Scientist: The site on this target, a polymerase beta nucleotidyltransferase domain-containing protein from Bacillota, mixes greasy side chains, charges and an exposed strand edge. How does a nanobody cover the grease while satisfying the polar groups it buries?

The target is MNTLTKSNKMIVKQIRERMELFESFEQVYLFGSVLNFSTTYNDIDILIIYKEYSSEIGEQFKIIAEELGKVCGSFIDLTALSVEEEKDVVFLKKLKSHYLQMK

The starting nanobody is EVQLQESGGGLVQAGGSLRLSCAASGSISGLKGLGWYRQAPGKQREVVAVIILGDSTNYVDSVKGRFTISRDNAKNTVYLQMNSLKPEDTAVYYCNVSKYLSLSQGEWGKGTLVTVSS

This is the structural model for those sequences.
């Protein structure tokens, strides 16, 4: 892909077209600067939630970061938390609704 | 909480080798993510190598076969052995360690500069 700059609507579309990558995860959230209407951003912030850790979760984590990075042309800043870790950290609450739930 | 100090950067001729060290102020044995990243001037930070969940390693294609990430839990240190260095490897190299499965939500070092001359 020969891409210099993409709108945030295109990034969201590209991720929605690849949601099979997240099959092993319960929830997927996009957050950060990509949600602002700007033609420039440095990374794409994604939070994913899983139930129980397994080797499949670890492998899918690596695949998601690599594949979406290639498709979107940007660094994928990926964070995966278990349901229990999310309850402890309260990551979503700290975002104050500035996120887009993708799954 | 955990503080990180990278070392081992410097100027090296193409084809040469360097070993980067990332010394942590606390235990790394229970951490889910350990990694090396790099950023060249004017470019985005990119992953170089990661150890996930103890010993599962992954490398960006451009460094496969040339770079090796490793760790020494007794010394709380993560290493990056860089062989067959190329000018395009020139960058500031950063260490990140995380108790979560995350590429950037953990603790970052201050970086160490690697310059590869042709």
């Amino acid at each position: 892909m020969n891409t210099l700059t993409k709108s945030n609507k295109m990034i969201v579309k590209q991720i929605r077209e690849r949601m099979e990558l997240f099959e092993s995860f319960e929830q997927v959230y996009l957050f950060g600067s990509v949600l602002n209407f700007s033609t420039t951003y440095n990374d794409i912030d994604i939070l994913i939630i899983y139930k129980e850790y397994s080797s499949e979760i670890g492998e899918q984590f690596k695949i998601i970061a690599e594949e979406l990075g290639k498709v979107c042309g940007s660094f994928i800043d990926l964070t995966a938390l278990s349901v229990e870790e999310e309850k402890d950290v309260v990551f979503l609450k700290k975002l104050k609704s500035h996120y887009l739930q993708m799954k | 909480e955990v503080q990180l100090q990278e070392s081992g950067g410097g100027l090296v001729q193409a084809g040469g080798s360097l070993r980067l060290s990332c010394a942590a102020s606390g235990s790394i044995s229970g951490l889910k993510g350990l990694g090396w990243y790099r950023q060249a001037p004017g470019k985005q930070r990119e992953v170089v190598a990661v150890i996930i969940l103890g010993d599962s390693t992954n490398y960006v294609d451009s460094v496969k076969g040339r770079f090796t990430i490793s760790r020494d839990n007794a010394k709380n240190t993560v290493y990056l052995q860089m062989n067959s260095l190329k000018p395009e490897d020139t960058a500031v190299y950063y260490c990140n360690v995380s108790k979560y499965l995350s590429l950037s939500q953990g603790e970052w070092g201050k970086g160490t500069l690697v310059t590869v001359s042709s």

Colleague: Its CDR3 loop pairs with that strand, while CDR2 rests against a neighboring helix. Every structure and binding outcome here is predicted, not measured. Numbering runs sequentially along each chain, without an antibody scheme.

Scientist: What does L53I/S102L do to the starting nanobody?

Colleague: It ranks lower, with no reliable pose. Originally, L53 in CDR2 touches target Y53 and G58, and S102 in CDR3 hydrogen-bonds to target T79. Leucine's side chain cannot make that bond, though either substitution could be responsible.

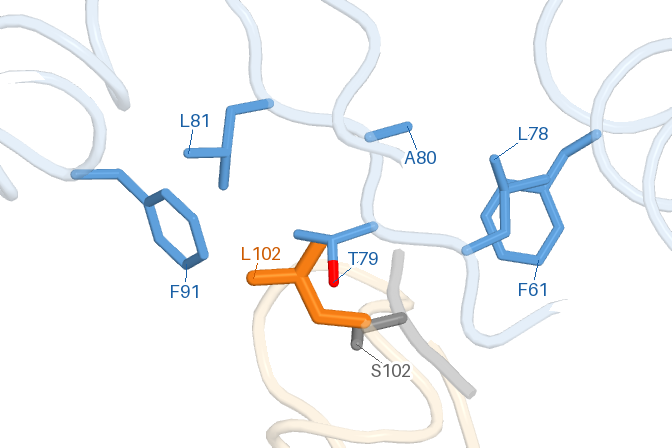
S102L, overlaid on the earlier pose near target T79, with the old side chain gray, the new orange and target residues blue. The close-ups each come from a single predicted structure, whose polar contacts are dashed; the discussion ignores those that don't recur across predictions.

Scientist: And L101T/S102N, both in CDR3?

Colleague: Computed binding goes down sharply, and the binder's placement becomes uncertain. L101 normally lies against target F61 and A80, sharing a backbone hydrogen bond with A80. Threonine offers less nonpolar surface and asparagine changes the reach toward target T79, but their effects are inseparable here.

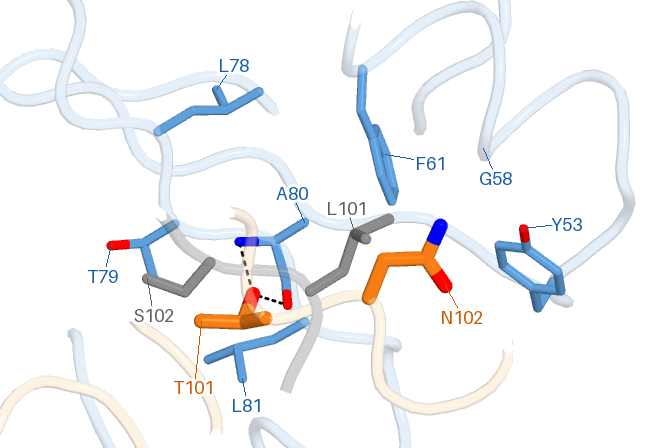
L101T/S102N near target F61, T79 and A80.

Scientist: How about K32Y/S56D?

Colleague: That pair comes out behind in the prediction, again without a trustworthy pose. K32 in CDR1 starts with a salt bridge to target E85, which tyrosine cannot form. S56 in CDR2 hydrogen-bonds to target K62; aspartate might suit that lysine, but target E59 nearby could repel it.

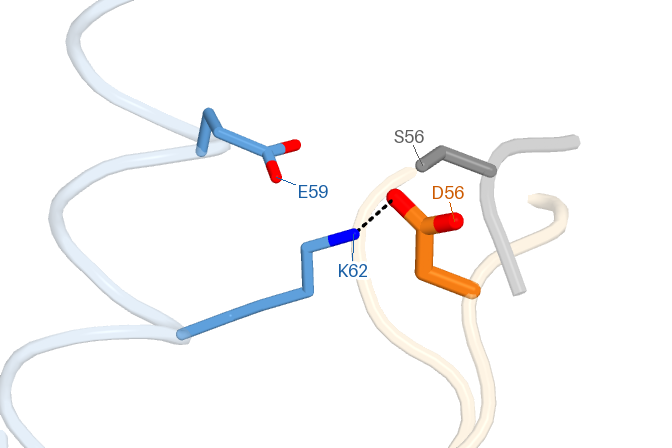
S56D beside target E59 and K62.

Scientist: What about something conservative, L101I?

Colleague: It ranks lower. Isoleucine keeps the contacts with target F61 and A80, backbone bond included, and adds target Y50 and Y53, so the contacts don't explain the loss. Perhaps branching next to the backbone fits less comfortably.

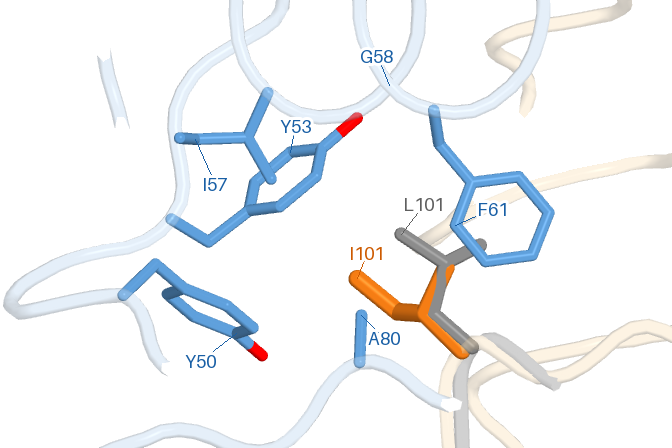
L101I among target Y50, Y53, F61 and A80.

Scientist: And L103F, further along CDR3?

Colleague: Computed binding goes up, and this becomes the working design. Leucine touches target F61 and F75; phenylalanine keeps both and reaches A65 and D77, although the backbone bond to target L78 is absent from this model. The larger ring probably fills this aromatic patch better. Binder L53 also trades target Y53 for K62.

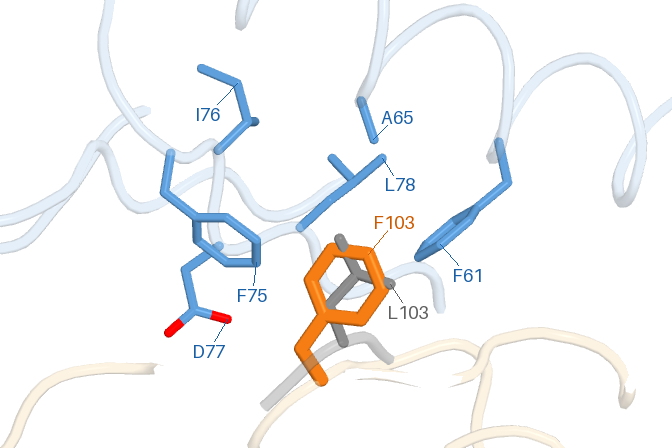
L103F among target F61, A65, F75 and D77.

Scientist: With F103 in place, what does S56I do?

Colleague: The ranking is essentially level, so serine stays. Serine now rests on target K62, whereas isoleucine lies on target G58 and E59. Binder L53 swings back from target K62 to Y53, K32 regains its salt bridge, and framework Q44 meets target N42, all for no net gain.

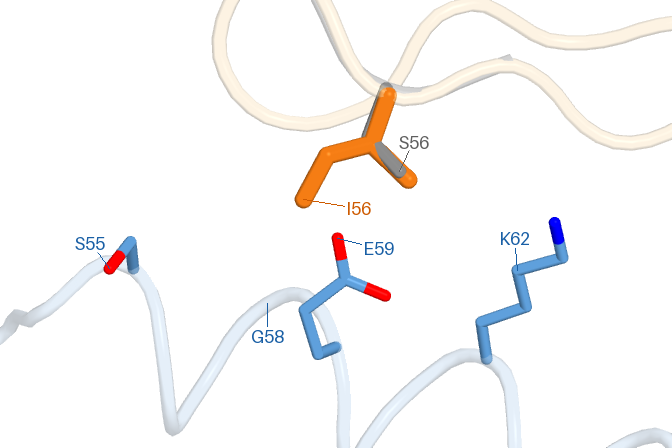
S56I near target G58, E59 and K62, with the old binder overlaid on the new pose.

Scientist: What happens in a round with S104Y?

Colleague: It ranks below the working design. Serine at this CDR3 position hydrogen-bonds to target D77. Tyrosine ends up against target Y53 and E85 in a different pose, with a backbone bond to E85. A small hydroxyl group seems to suit the aspartate better than a bulky ring.

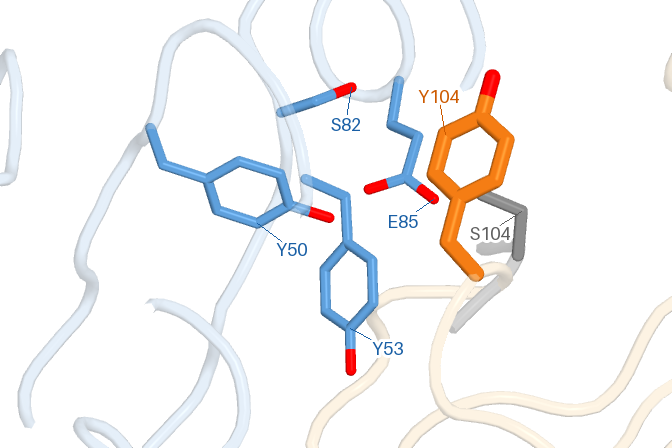
S104Y near target Y53 and E85, with the old binder overlaid on the new pose.

Scientist: And L101S?

Colleague: It falls far behind in the prediction. The nanobody docks differently, and serine only grazes target T79, A80, L81 and E85. Leucine's grip on target F61 and the backbone bond to A80 both vanish, suggesting that its nonpolar bulk anchors the loop.

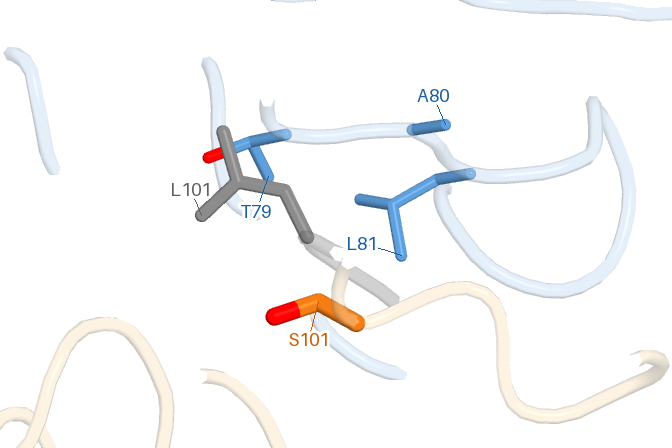
L101S near target T79, A80 and L81, with the old binder overlaid on the new pose.

Scientist: What about S102T/S104L?

Colleague: Computed binding goes down. The serines' bonds to target T79 and D77 disappear as the pose changes. T102 instead hydrogen-bonds to target Y50, E85 and the A80 backbone, while L104 leans on target Y50 and Y53. The loop appears to slip along the strand, and the new contacts evidently don't compensate.

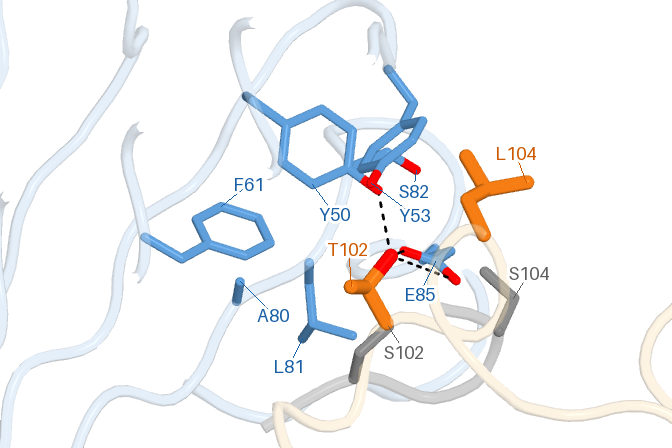
S102T/S104L near target Y50, Y53, A80 and E85, with the old binder overlaid on the new pose.

Scientist: How does Y100S fare, also in CDR3?

Colleague: It ranks lower. Tyrosine spreads over target L81, E85 and V89; serine, in an altered pose, merely brushes target L78, T79 and A80. It is probably too small to cover the ring's patch.

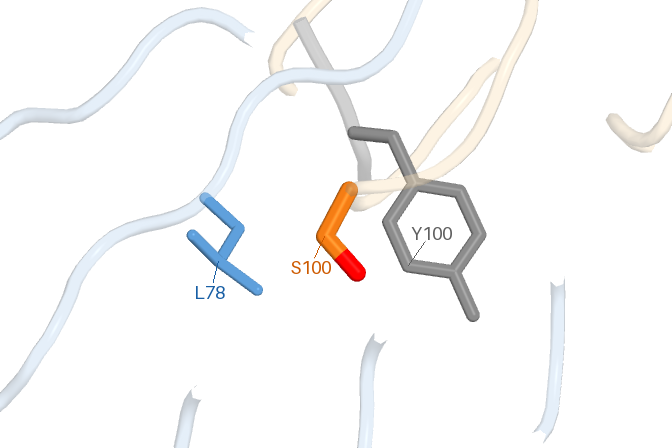
Y100S near target L78, with the old binder overlaid on the new pose.

Scientist: And Y100P?

Colleague: Computed binding goes down steeply. The binder reorients, with proline on target F61 and backbone-bonded to A80, leaving tyrosine's patch behind. Besides lacking the aromatic ring, proline restricts the backbone, which may distort the loop.

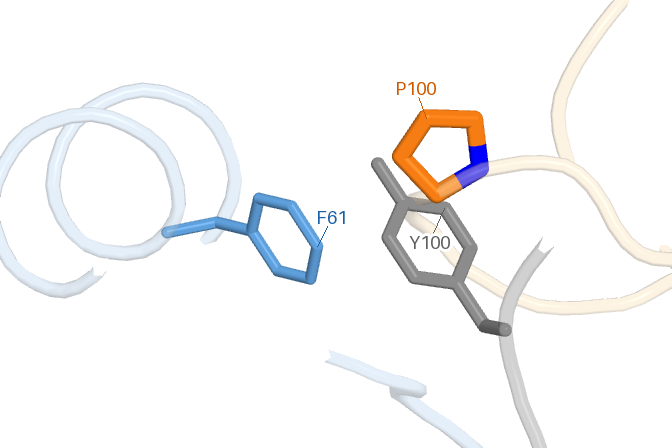
Y100P beside target F61, with the old binder overlaid on the new pose.

Scientist: What does K32R/Y100D give?

Colleague: It ranks far lower, and no dependable pose emerges. K32 has no stable target contact in the working design, so I suspect the aspartate, which removes the ring and puts negative charge near target E85. This round cannot clear the arginine, though.

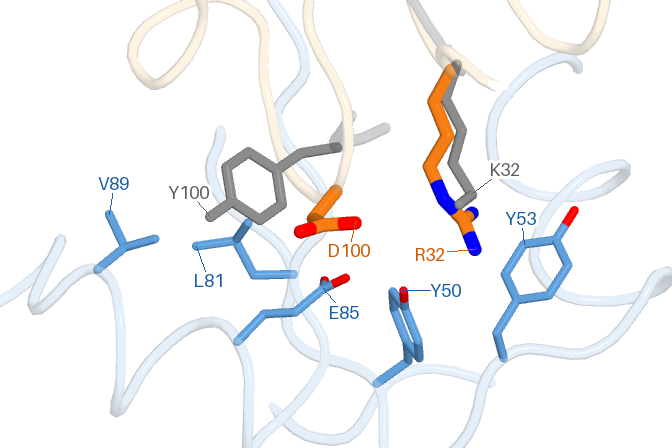
K32R/Y100D, overlaid on the earlier pose near target L81, E85 and V89.

Scientist: And D55Y/L101N?

Colleague: The pair comes out behind in the prediction. D55 in CDR2 has a salt bridge to target K62, while tyrosine finds no lasting partner. In the changed pose, N101 keeps the backbone bond to target A80 but leaves F61, touching T79 and hydrogen-bonding to D77. Either loss could matter.

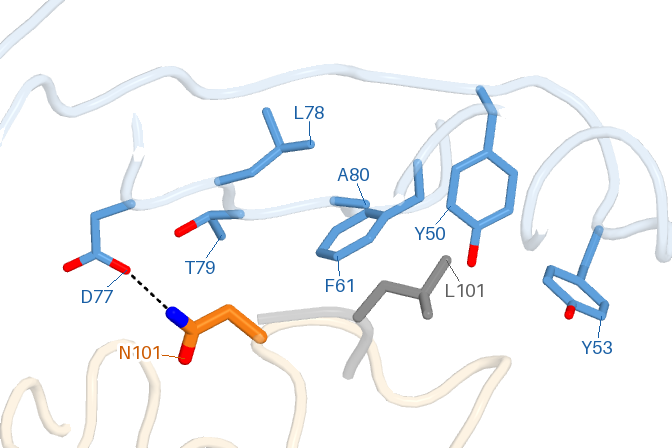
L101N near target F61, D77, T79 and A80.

Scientist: What about S56Y/S102L?

Colleague: Computed binding goes down a long way, leaving the pose unresolved. Small serines beside target K62 and T79 both give way to bulky residues. Both pairs containing S102L lose ground, which casts suspicion on it without isolating it.

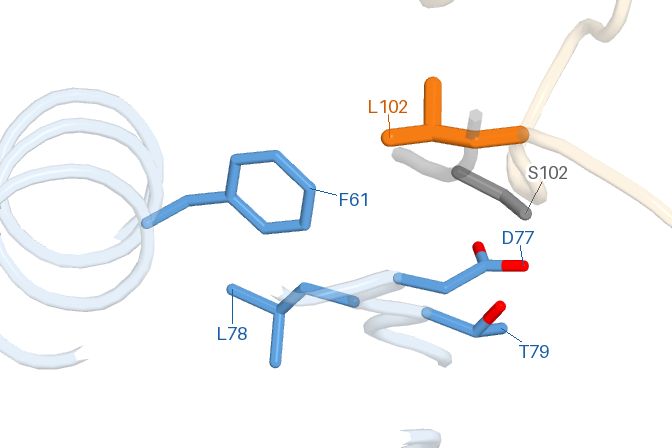
S102L, overlaid on the earlier pose near target L78 and T79.

Scientist: How does L53E/N58I do, both in CDR2?

Colleague: It ranks higher and becomes the working design. The pose shifts: where L53 touches target G58 and K62, E53 lies against target Y53 and makes a backbone hydrogen bond with it. Binder N58 touches target F75, whereas I58 settles on target F61 and K62, plausibly a good home for a hydrocarbon side chain. Binder I52 gains target G58, the K32 and Q44 contacts appear, and S56 leaves target K62. This round alone cannot divide the credit.

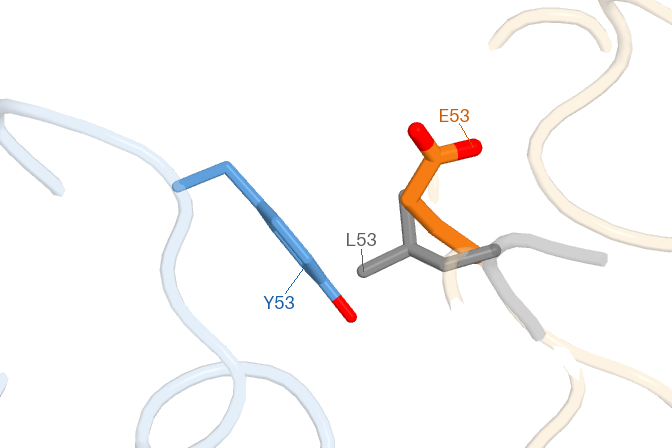
L53E beside target Y53, with the old binder overlaid on the new pose.

Scientist: And S56I on this background?

Colleague: Now it comes out ahead in the prediction and is carried forward. Serine has no steady contact here, while isoleucine spans target G58, E59 and K62. Glycine leaves the helix surface open, and the charged residues have nonpolar stems. The shifted pose probably lets isoleucine add coverage where earlier it only swapped contacts.

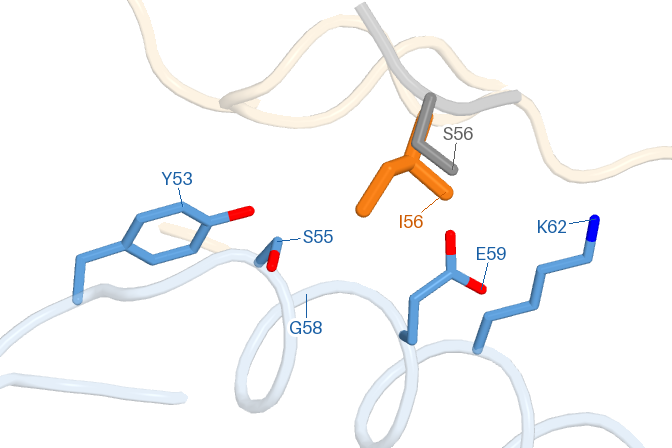
S56I against target G58, E59 and K62.

Scientist: What does S102T do alone?

Colleague: Computed binding is about unchanged, so serine stays. Threonine still touches and hydrogen-bonds to target T79, though it lacks serine's bond to the target L78 backbone. Either small hydroxyl residue seems acceptable here.

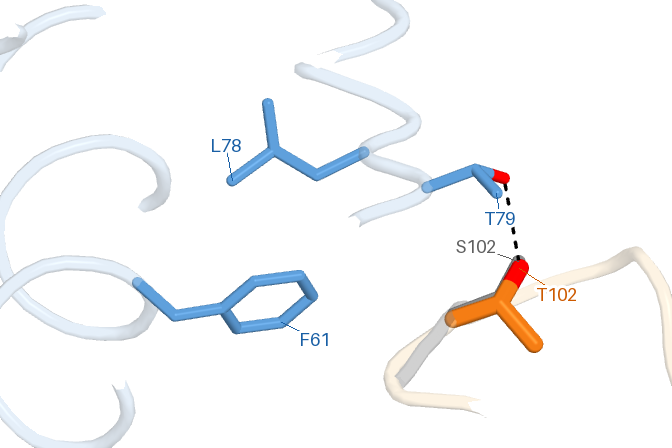
S102T beside target L78 and T79.

Scientist: And reverting with I58N?

Colleague: It ranks far lower. Asparagine keeps target K62 but loses F61. Binder I52 also loses target F61, and T57 its backbone bond to target K62, while I56 picks up target S55. This isolates isoleucine's value: it appears to hold the surrounding loop against the helix.

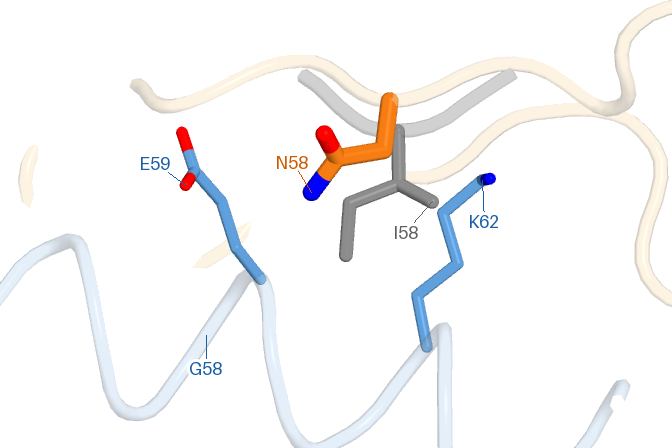
I58N near target G58, E59 and K62, with the old binder overlaid on the new pose.

Scientist: Which design is best overall?

Colleague: The one carrying L53E/S56I/N58I/L103F, which ranks far above the start and has a confidently predicted interface.

Its sequence is EVQLQESGGGLVQAGGSLRLSCAASGSISGLKGLGWYRQAPGKQREVVAVIIEGDITIYVDSVKGRFTISRDNAKNTVYLQMNSLKPEDTAVYYCNVSKYLSFSQGEWGKGTLVTVSS

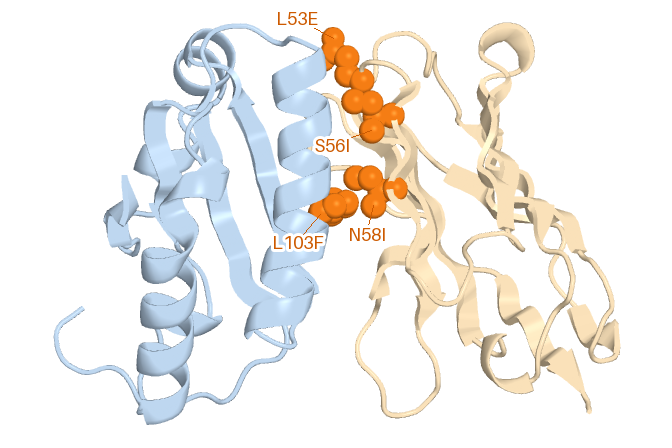
The whole final complex, with the target pale blue, the binder pale orange and side chains that differ from the start as orange spheres.

Scientist: So what does this target want from a binder?

Colleague: The predictions favor nonpolar cover around target F61: leucine at binder position 101, phenylalanine at 103 and isoleucine at 58, alongside I52. Isoleucine at 56 helps once E53 and I58 are present, though E53's own contribution is unknown. Binder position 100 favors tyrosine over target L81 and V89.

Along the strand, the predictions favor backbone pairing with target L78 and A80, serine or threonine at binder position 102 facing T79, and serine at 104 facing D77. They argue against shrinking Y100, replacing L101 even with isoleucine, putting asparagine at 58, or adding bulk at 104 and probably 102. Extra contacts alone do not ensure better predicted binding, especially when CDR3 leaves its place on the strand.